The target was a DUF4116 domain-containing protein from Sneathia.

Target sequence: MNWANKKEVIQELKINGEALKYASPNLQDNKEVVITAVSNTALAITYASTRLKDDDNIMNIVIKNNPFAILYFSQRLKEKYREKNIKQALNYTLEELRYKRQQLINKINEINNELNEITISVYKIKLQEINNEIERNGEKRDE

Starting binder sequence: MSKFKELINLVAAIAFEFGDDDDIEEAARFYDELKDSDDVSEIISELKRFLNRVFDNFERRRRQ

Predicted structure:
């Protein structure tokens, strides 16, 4: 792999966006290269140049897939994104805020119940796989 | 995988709508924990504590 070759690097980034960390500094500052990387893996933005960490278009692509990747962008973009969200929260009345809080608690409990059900199902499948292995090994010895 | 995505969206909603900069950084650590964790019960307990702290702090900031 030639990590300074734009075409070769782009082909790898379509499969593995984190490979941007191996790209030459010039390619880490190349908008098409970085967009390819972050479209595959949002956190690939950490390997981009400082200039591209201040790019509004790249930010919009990245936060659509992983909203927490905003922490790796410039201070200007972090402040812009935060101001937008704060305006929404300040419009809640106290009653609306209490209702929203309860909705979030209820959602957490719902997710917890569903995850517990999924975990039980996974353990049942794993136990069956272990039992199948024991039966197969027993048949091999008999033969 | 759908429930993991729901937890991520929930943590993001709490942090970005009601949290300060410190809360947003803590939420990013939850994302890392959720991605790698086998202990959902502990994460759920931590998430409830996070939610309550963020809302208590937000209500306190509004009264000032």
């Amino acid at each position: 792999m030639n990590w300074a070759n734009k075409k070769e690097v782009i082909q790898e980034l379509k499969i593995n966006g984190e490979a941007l960390k191996y790209a030459s500094p010039n390619l880490q500052d190349n908008k098409e290269v970085v967009i390819t990387a972050v479209s595959n893996t949002a956190l690939a933005i950490t390997y981009a140049s400082t200039r591209l960490k201040d790019d509004d278009n790249i930010m919009n692509i990245v936060i659509k897939n992983n909203p927490f990747a905003i922490l790796y962008f410039s201070q200007r973009l972090k402040e812009k994104y935060r101001e937008k969200n704060i305006k929404q929260a300040l419009n809640y009345t106290l009653e609306e805020l209490r209702y929203k809080r309860q909705q979030l608690i209820n959602k957490i409990n719902e997710i917890n119940n569903e995850l517990n059900e999924i975990t039980i199902s996974v353990y049942k499948i794993k136990l069956q796989e272990i039992n199948n292995e024991i039966e197969r090994n027993g048949e091999k010895r008999d033969e | 995988m759908s429930k993991f995505k729901e937890l991520i969206n929930l943590v993001a909603a709490i942090a970005f709508e009601f949290g300060d900069d410190d809360d947003i950084e803590e939420a990013a650590r939850f994302y890392d924990e959720l991605k790698d964790s086998d202990d959902v019960s502990e994460i759920i307990s931590e998430l409830k504590r996070f939610l309550n702290r963020v809302f208590d702090n937000f209500e306190r900031r509004r009264r000032q």

All structures and binding effects described here were predicted by computation, and none was measured in a laboratory.

The first variant, L10->G in the binder's first helix, was predicted to destabilize the complex severely. The leucine had rested against the target's L104, K107 and I108, and with glycine the binder could not be placed reliably. Glycine offers no side chain to bury and also favors helices poorly, so either effect could have contributed. The starting design remained the current lead.

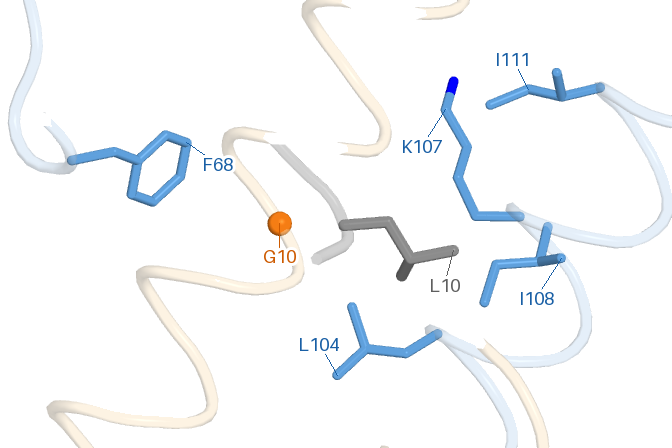
L10->G near target L104, K107 and I108, with the old side chain in gray, the new one in orange and the target's residues in blue. Throughout, dashed lines are the polar contacts of just the one model drawn; the discussion ignores those that don't recur across predictions.

With F16->Q and D56->E together, predicted binding was reduced. The binder's F16 had lain among target P67, F68, I70 and Y81. Glutamine kept Y81 and hydrogen-bonded to the backbone of P67, but lost F68 and I70, suggesting that a polar group was a poor exchange for the ring. In the third helix, D56 had formed a salt bridge with target R101, which the longer glutamate only grazed. Neither mutation was kept.

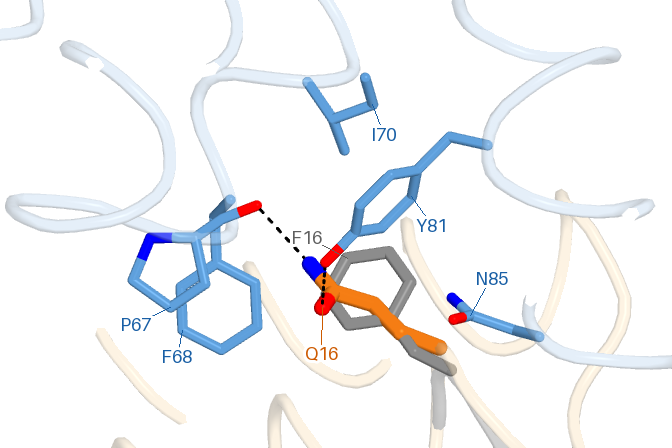
F16->Q with target P67, F68, I70, Y81 and N85.

K3->P was predicted to be tolerated, with no real gain, and was not adopted. The binder's lysine had touched target E114 and L115 and formed a salt bridge with E114. Proline gave up the charge pairing but kept both neighbors and reached I118. Proline is often accommodated in the first turn of a helix, which may explain its mild effect.

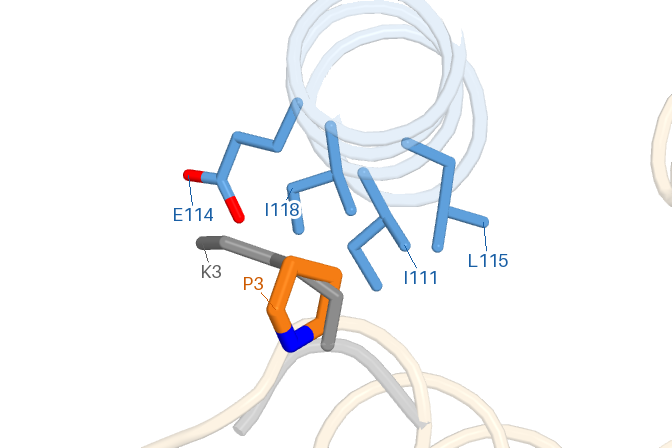
K3->P beside target E114, L115 and I118.

The pair F16->I and D56->E scored below the current lead. Isoleucine at binder position 16 touched target P67, Y81 and N85 but, like glutamine, missed F68 and I70. E56 again made little contact with target R101, and the binder's E59 lost its own salt bridge to that arginine. A nonpolar side chain alone may not have replaced the ring's reach, but the shared D56->E could also have caused both setbacks.

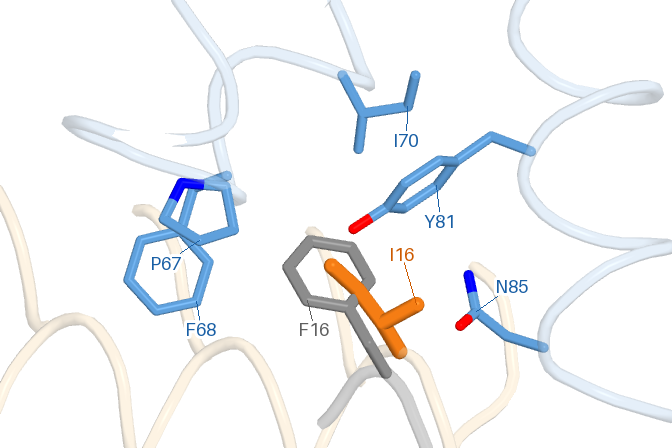
F16->I with target P67, F68, I70, Y81 and N85.

A28->I, in the binder's second helix, made the modelled interaction much stronger. Alanine had touched only target F68, whereas isoleucine reached both F68 and L71. The larger side chain probably filled space over this hydrophobic patch, enough to outweigh the binder's I24 losing L71. This variant became the current lead.

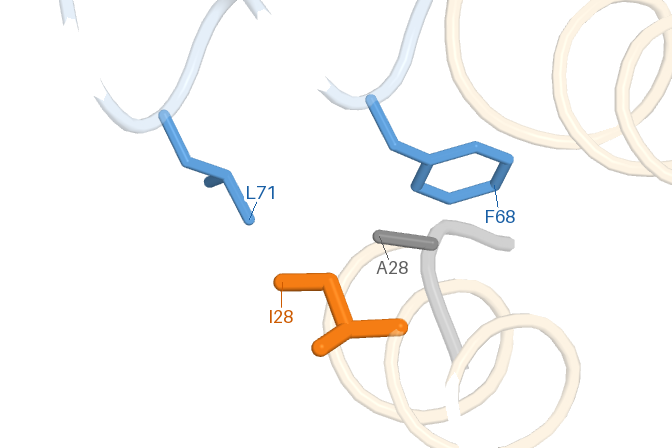
A28->I against target F68 and L71.

After V11->L, predicted binding was essentially unchanged. Both side chains met target F68, while the binder's A12 lost that contact and its K5 gained one with target N65. The extra carbon apparently offered no net benefit, and valine stayed.

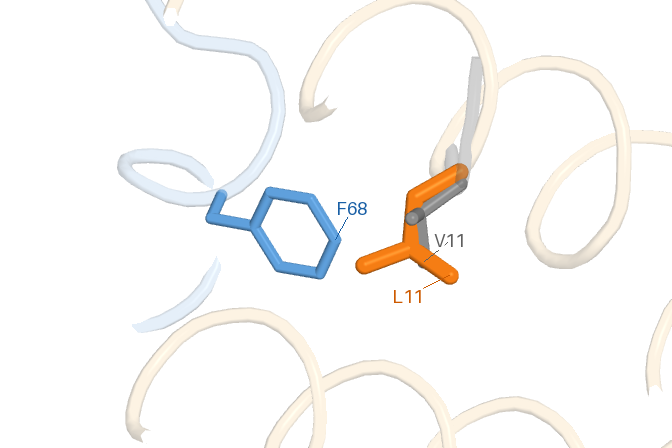
V11->L next to target F68.

D20->Y, in the loop after the binder's first helix, was predicted to be damaging. Aspartate and tyrosine each only brushed target R82, so direct contacts did not explain the result. Removing a negative charge near an arginine, or disturbing the loop, might have mattered, and the binder's I24 did lose touch with R82. The mutation was dropped.

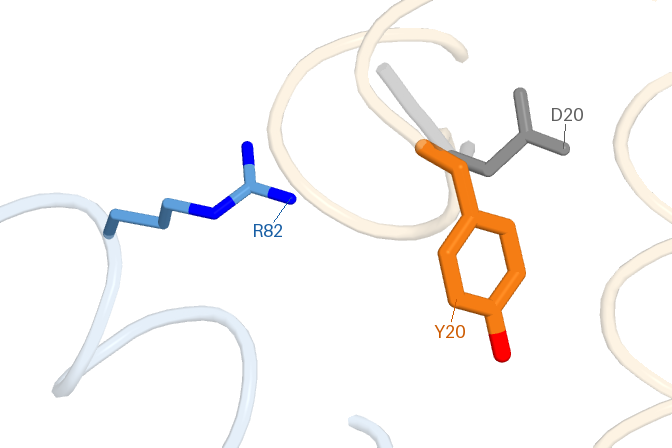
D20->Y near target R82.

L47->P scored far below the current lead. Proline still touched target I108, as the binder's leucine had, but it lacks the backbone NH needed in the middle of a helix. Strain in the third helix was therefore a likely cause. Farther away, the binder's V11 lost target F68, and its Y31 lost a hydrogen bond to target N66.

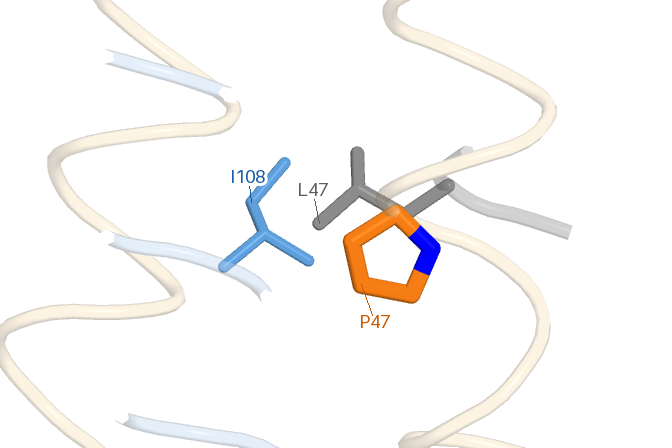
L47->P beside target I108.

When I44->F was combined with E59->D, the modelled interaction became much weaker. The binder's I44 had touched target N112 and L115, and phenylalanine added I108 and I111, possibly crowding the two helices. Meanwhile, the shorter D59 lost glutamate's salt bridge with target R101 and its contact with L97. Either mutation could have been responsible, and both were discarded.

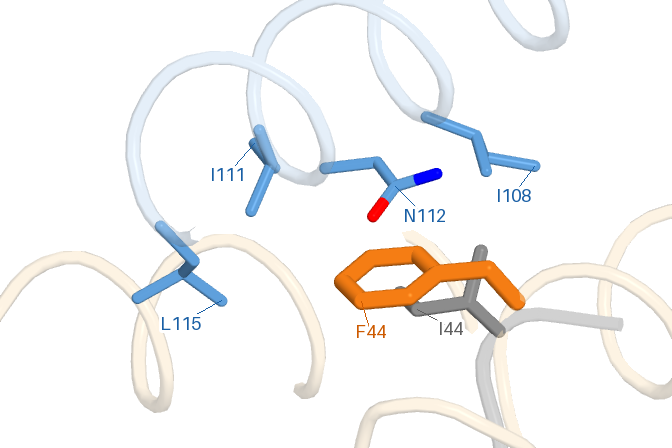
I44->F among target I108, I111, N112 and L115.

A27->G with I44->V was predicted to be advantageous. Glycine at binder position 27 largely gave up alanine's contact with target F68. Valine at position 44 retained target N112 and L115 and added I111, despite being smaller than isoleucine. Trimming these side chains may have let the surfaces settle together, although neither mutation could be credited alone. Both joined A28->I in the current lead.

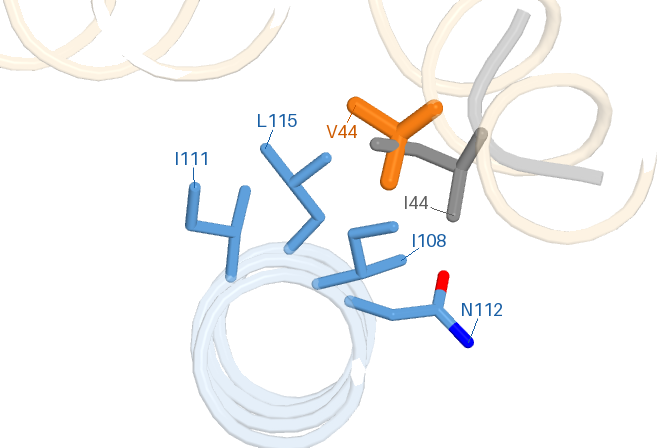
I44->V among target I108, I111, N112 and L115.

For I28->Y together with F55->T, predicted binding was greatly reduced, and no dependable binding arrangement emerged. The binder's I28 had covered target F68 and L71, while its F55 had spanned target L97, R101 and L104. Tyrosine may have been too bulky for the first site, and threonine too small and polar for the second, but their effects could not be separated.

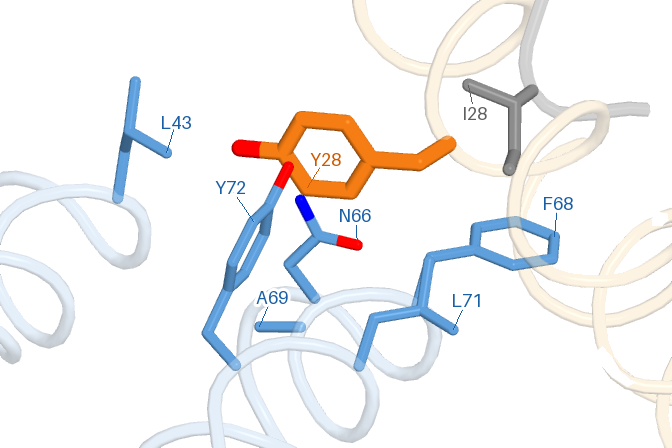
I28->Y with target N66, F68, L71 and Y72.

K3->P paired with E6->Q was predicted to destabilize the complex strongly. In the binder, P3 touched target L115 in place of lysine's salt bridge with E114. Q6 touched target I111 and removed a negative charge near E114, which might have been expected to help. Since K3->P alone had been tolerated, suspicion fell on E6->Q or the combination, though that earlier comparison used a different lead.

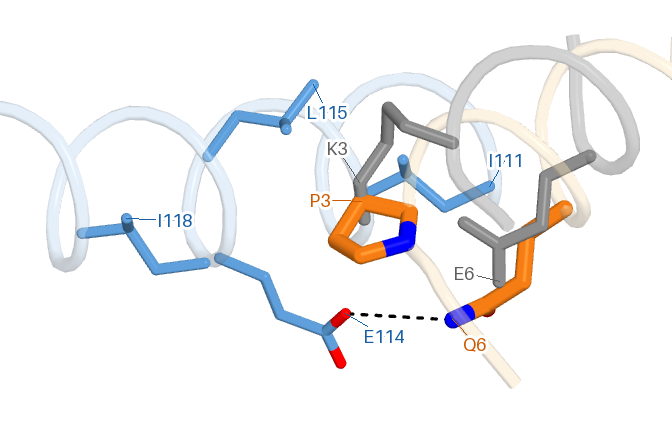
K3->P and E6->Q near target I111, E114, L115 and I118.

D21->E and E59->D together scored far below the current lead, leaving the binder's placement uncertain. Its D21 had formed a salt bridge with target R82, and its E59 another with target R101. Both mutations preserved charge but altered reach by one carbon, suggesting that the geometry of at least one pairing mattered. E59->D had now appeared in two poor variants, though never alone.

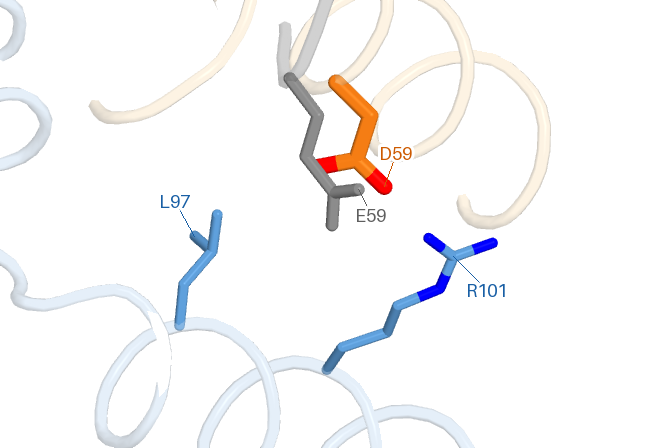
E59->D with target L97 and R101, the variant laid onto the earlier design's pose.

The combination of K48->I and R53->K was predicted to be highly damaging. The binder's K48 had hydrogen-bonded to target N109, whereas isoleucine, with no polar group to offer, lay against I108. Neither residue at binder position 53 made lasting contact with the target. The lost hydrogen bond was the more direct explanation, but an indirect effect of R53->K remained possible.

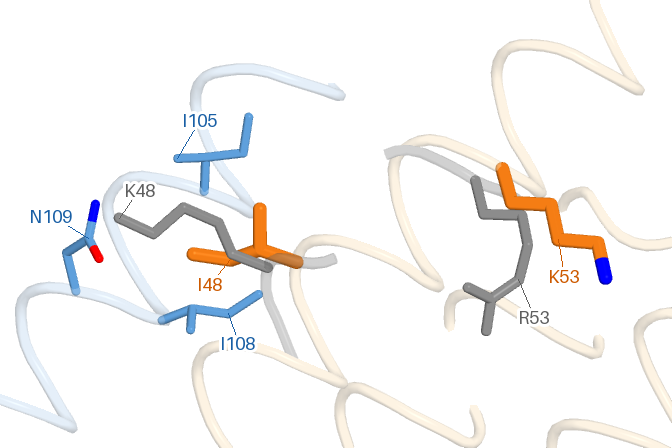
K48->I and R53->K, shown with target I105, I108 and N109.

L51->V weakened the modelled interaction sharply. The binder's leucine had reached target L104, I105 and I108, while valine retained only I105. The shorter side chain probably left this hydrophobic stretch underfilled, and valine is also less favorable in a helix. Leucine was retained.

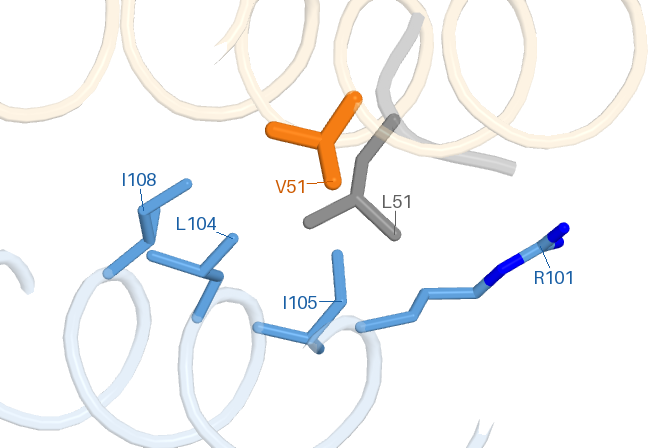
L51->V against target L104, I105 and I108.

With S41->A, predicted binding fell steeply. The binder's serine had only skimmed target L115, and alanine made no persistent contact, a difference too small to explain the outcome. Elsewhere, the binder's I8 lost target N66 and F68, and its V44 lost target I111, hinting at a wider shift of unclear cause.

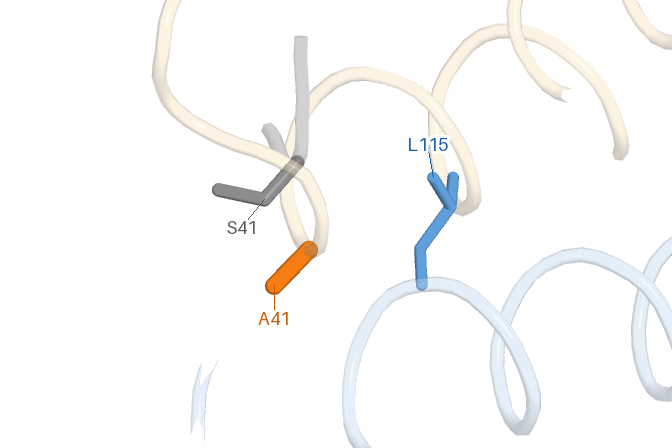
S41->A near target L115.

R62->I scored about level with the current lead and was not carried forward. The binder's arginine had hydrogen-bonded to the backbone of target L90 and Y92, whereas isoleucine made only glancing contact with L90 and L97. Those bonds near the binder's end apparently contributed little, perhaps because water could replace them.

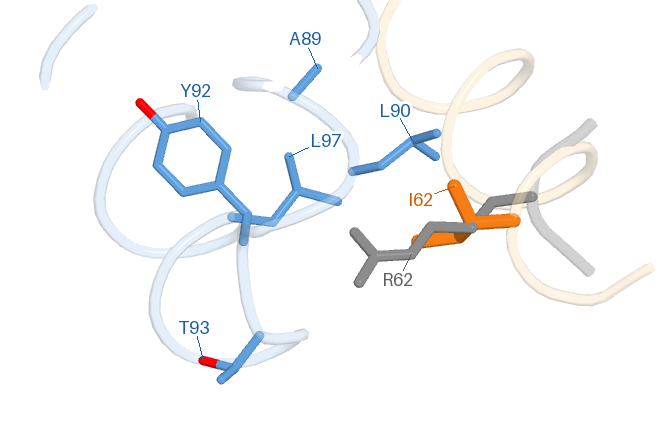
R62->I beside target L90, Y92 and L97.

E6->F together with V44->L was predicted to destabilize the complex greatly, and the binder had no well-defined position on the target. Its E6 had sat near the like charge of target E114, and its V44 against target I111, N112 and L115. Leucine might have crowded that site, or the binder might have needed glutamate at position 6. The variant could not distinguish these explanations.

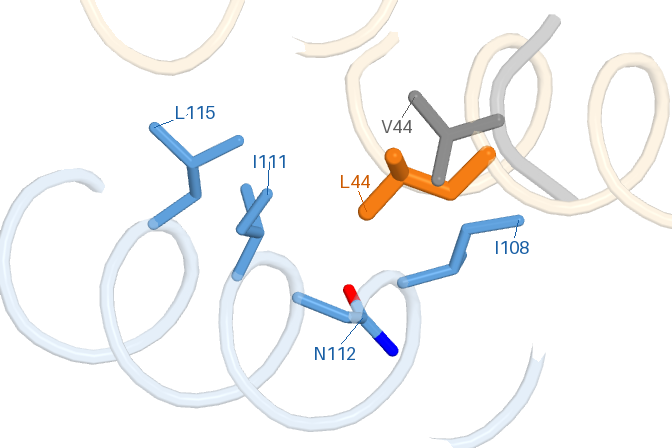
V44->L among target I108, I111, N112 and L115.

The best design overall carried A27->G, A28->I and I44->V. It scored far above the starting binder, and its interface was predicted with confidence.

Final binder sequence: MSKFKELINLVAAIAFEFGDDDDIEEGIRFYDELKDSDDVSEIVSELKRFLNRVFDNFERRRRQ

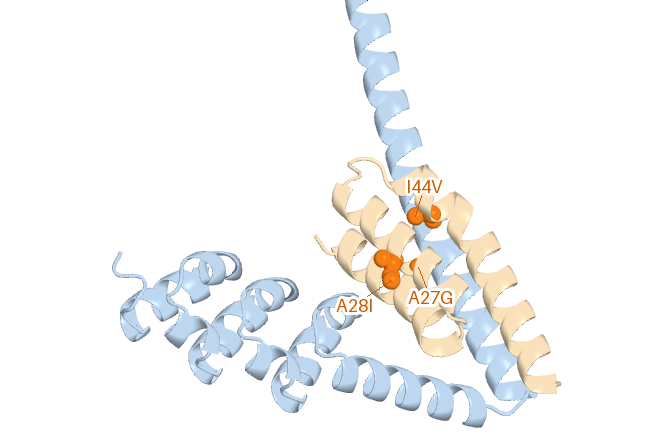
The final complex, with the target in pale blue, the binder in pale orange and the side chains that differ from the start as orange spheres.

Taken together, the predictions favored well-fitted nonpolar side chains over two regions of the target. Around target F68 and L71, the clearest gain came from isoleucine at binder position 28, while position 11 accepted valine or leucine. Along target L104, I105 and I108, the binder did best with leucines at positions 10, 47 and 51. Evidence from paired mutations, and so less certain, supported the binder's aromatic F16 and F55, and a compact V44 accompanied by G27.

Among polar contacts, the predictions favored keeping binder D21 opposite target R82, D56 and E59 opposite target R101, and K48 opposite target N109, again on evidence from pairs. Binder positions 3 and 62 each tolerated a substitution, whereas E6, D20 and S41 were best left alone despite their unremarkable contacts. The changes to avoid, by these predictions, were glycine or proline in place of the central leucines, a shorter side chain at position 51 and, more tentatively, extra bulk at position 44 or altered side-chain lengths in the salt bridges.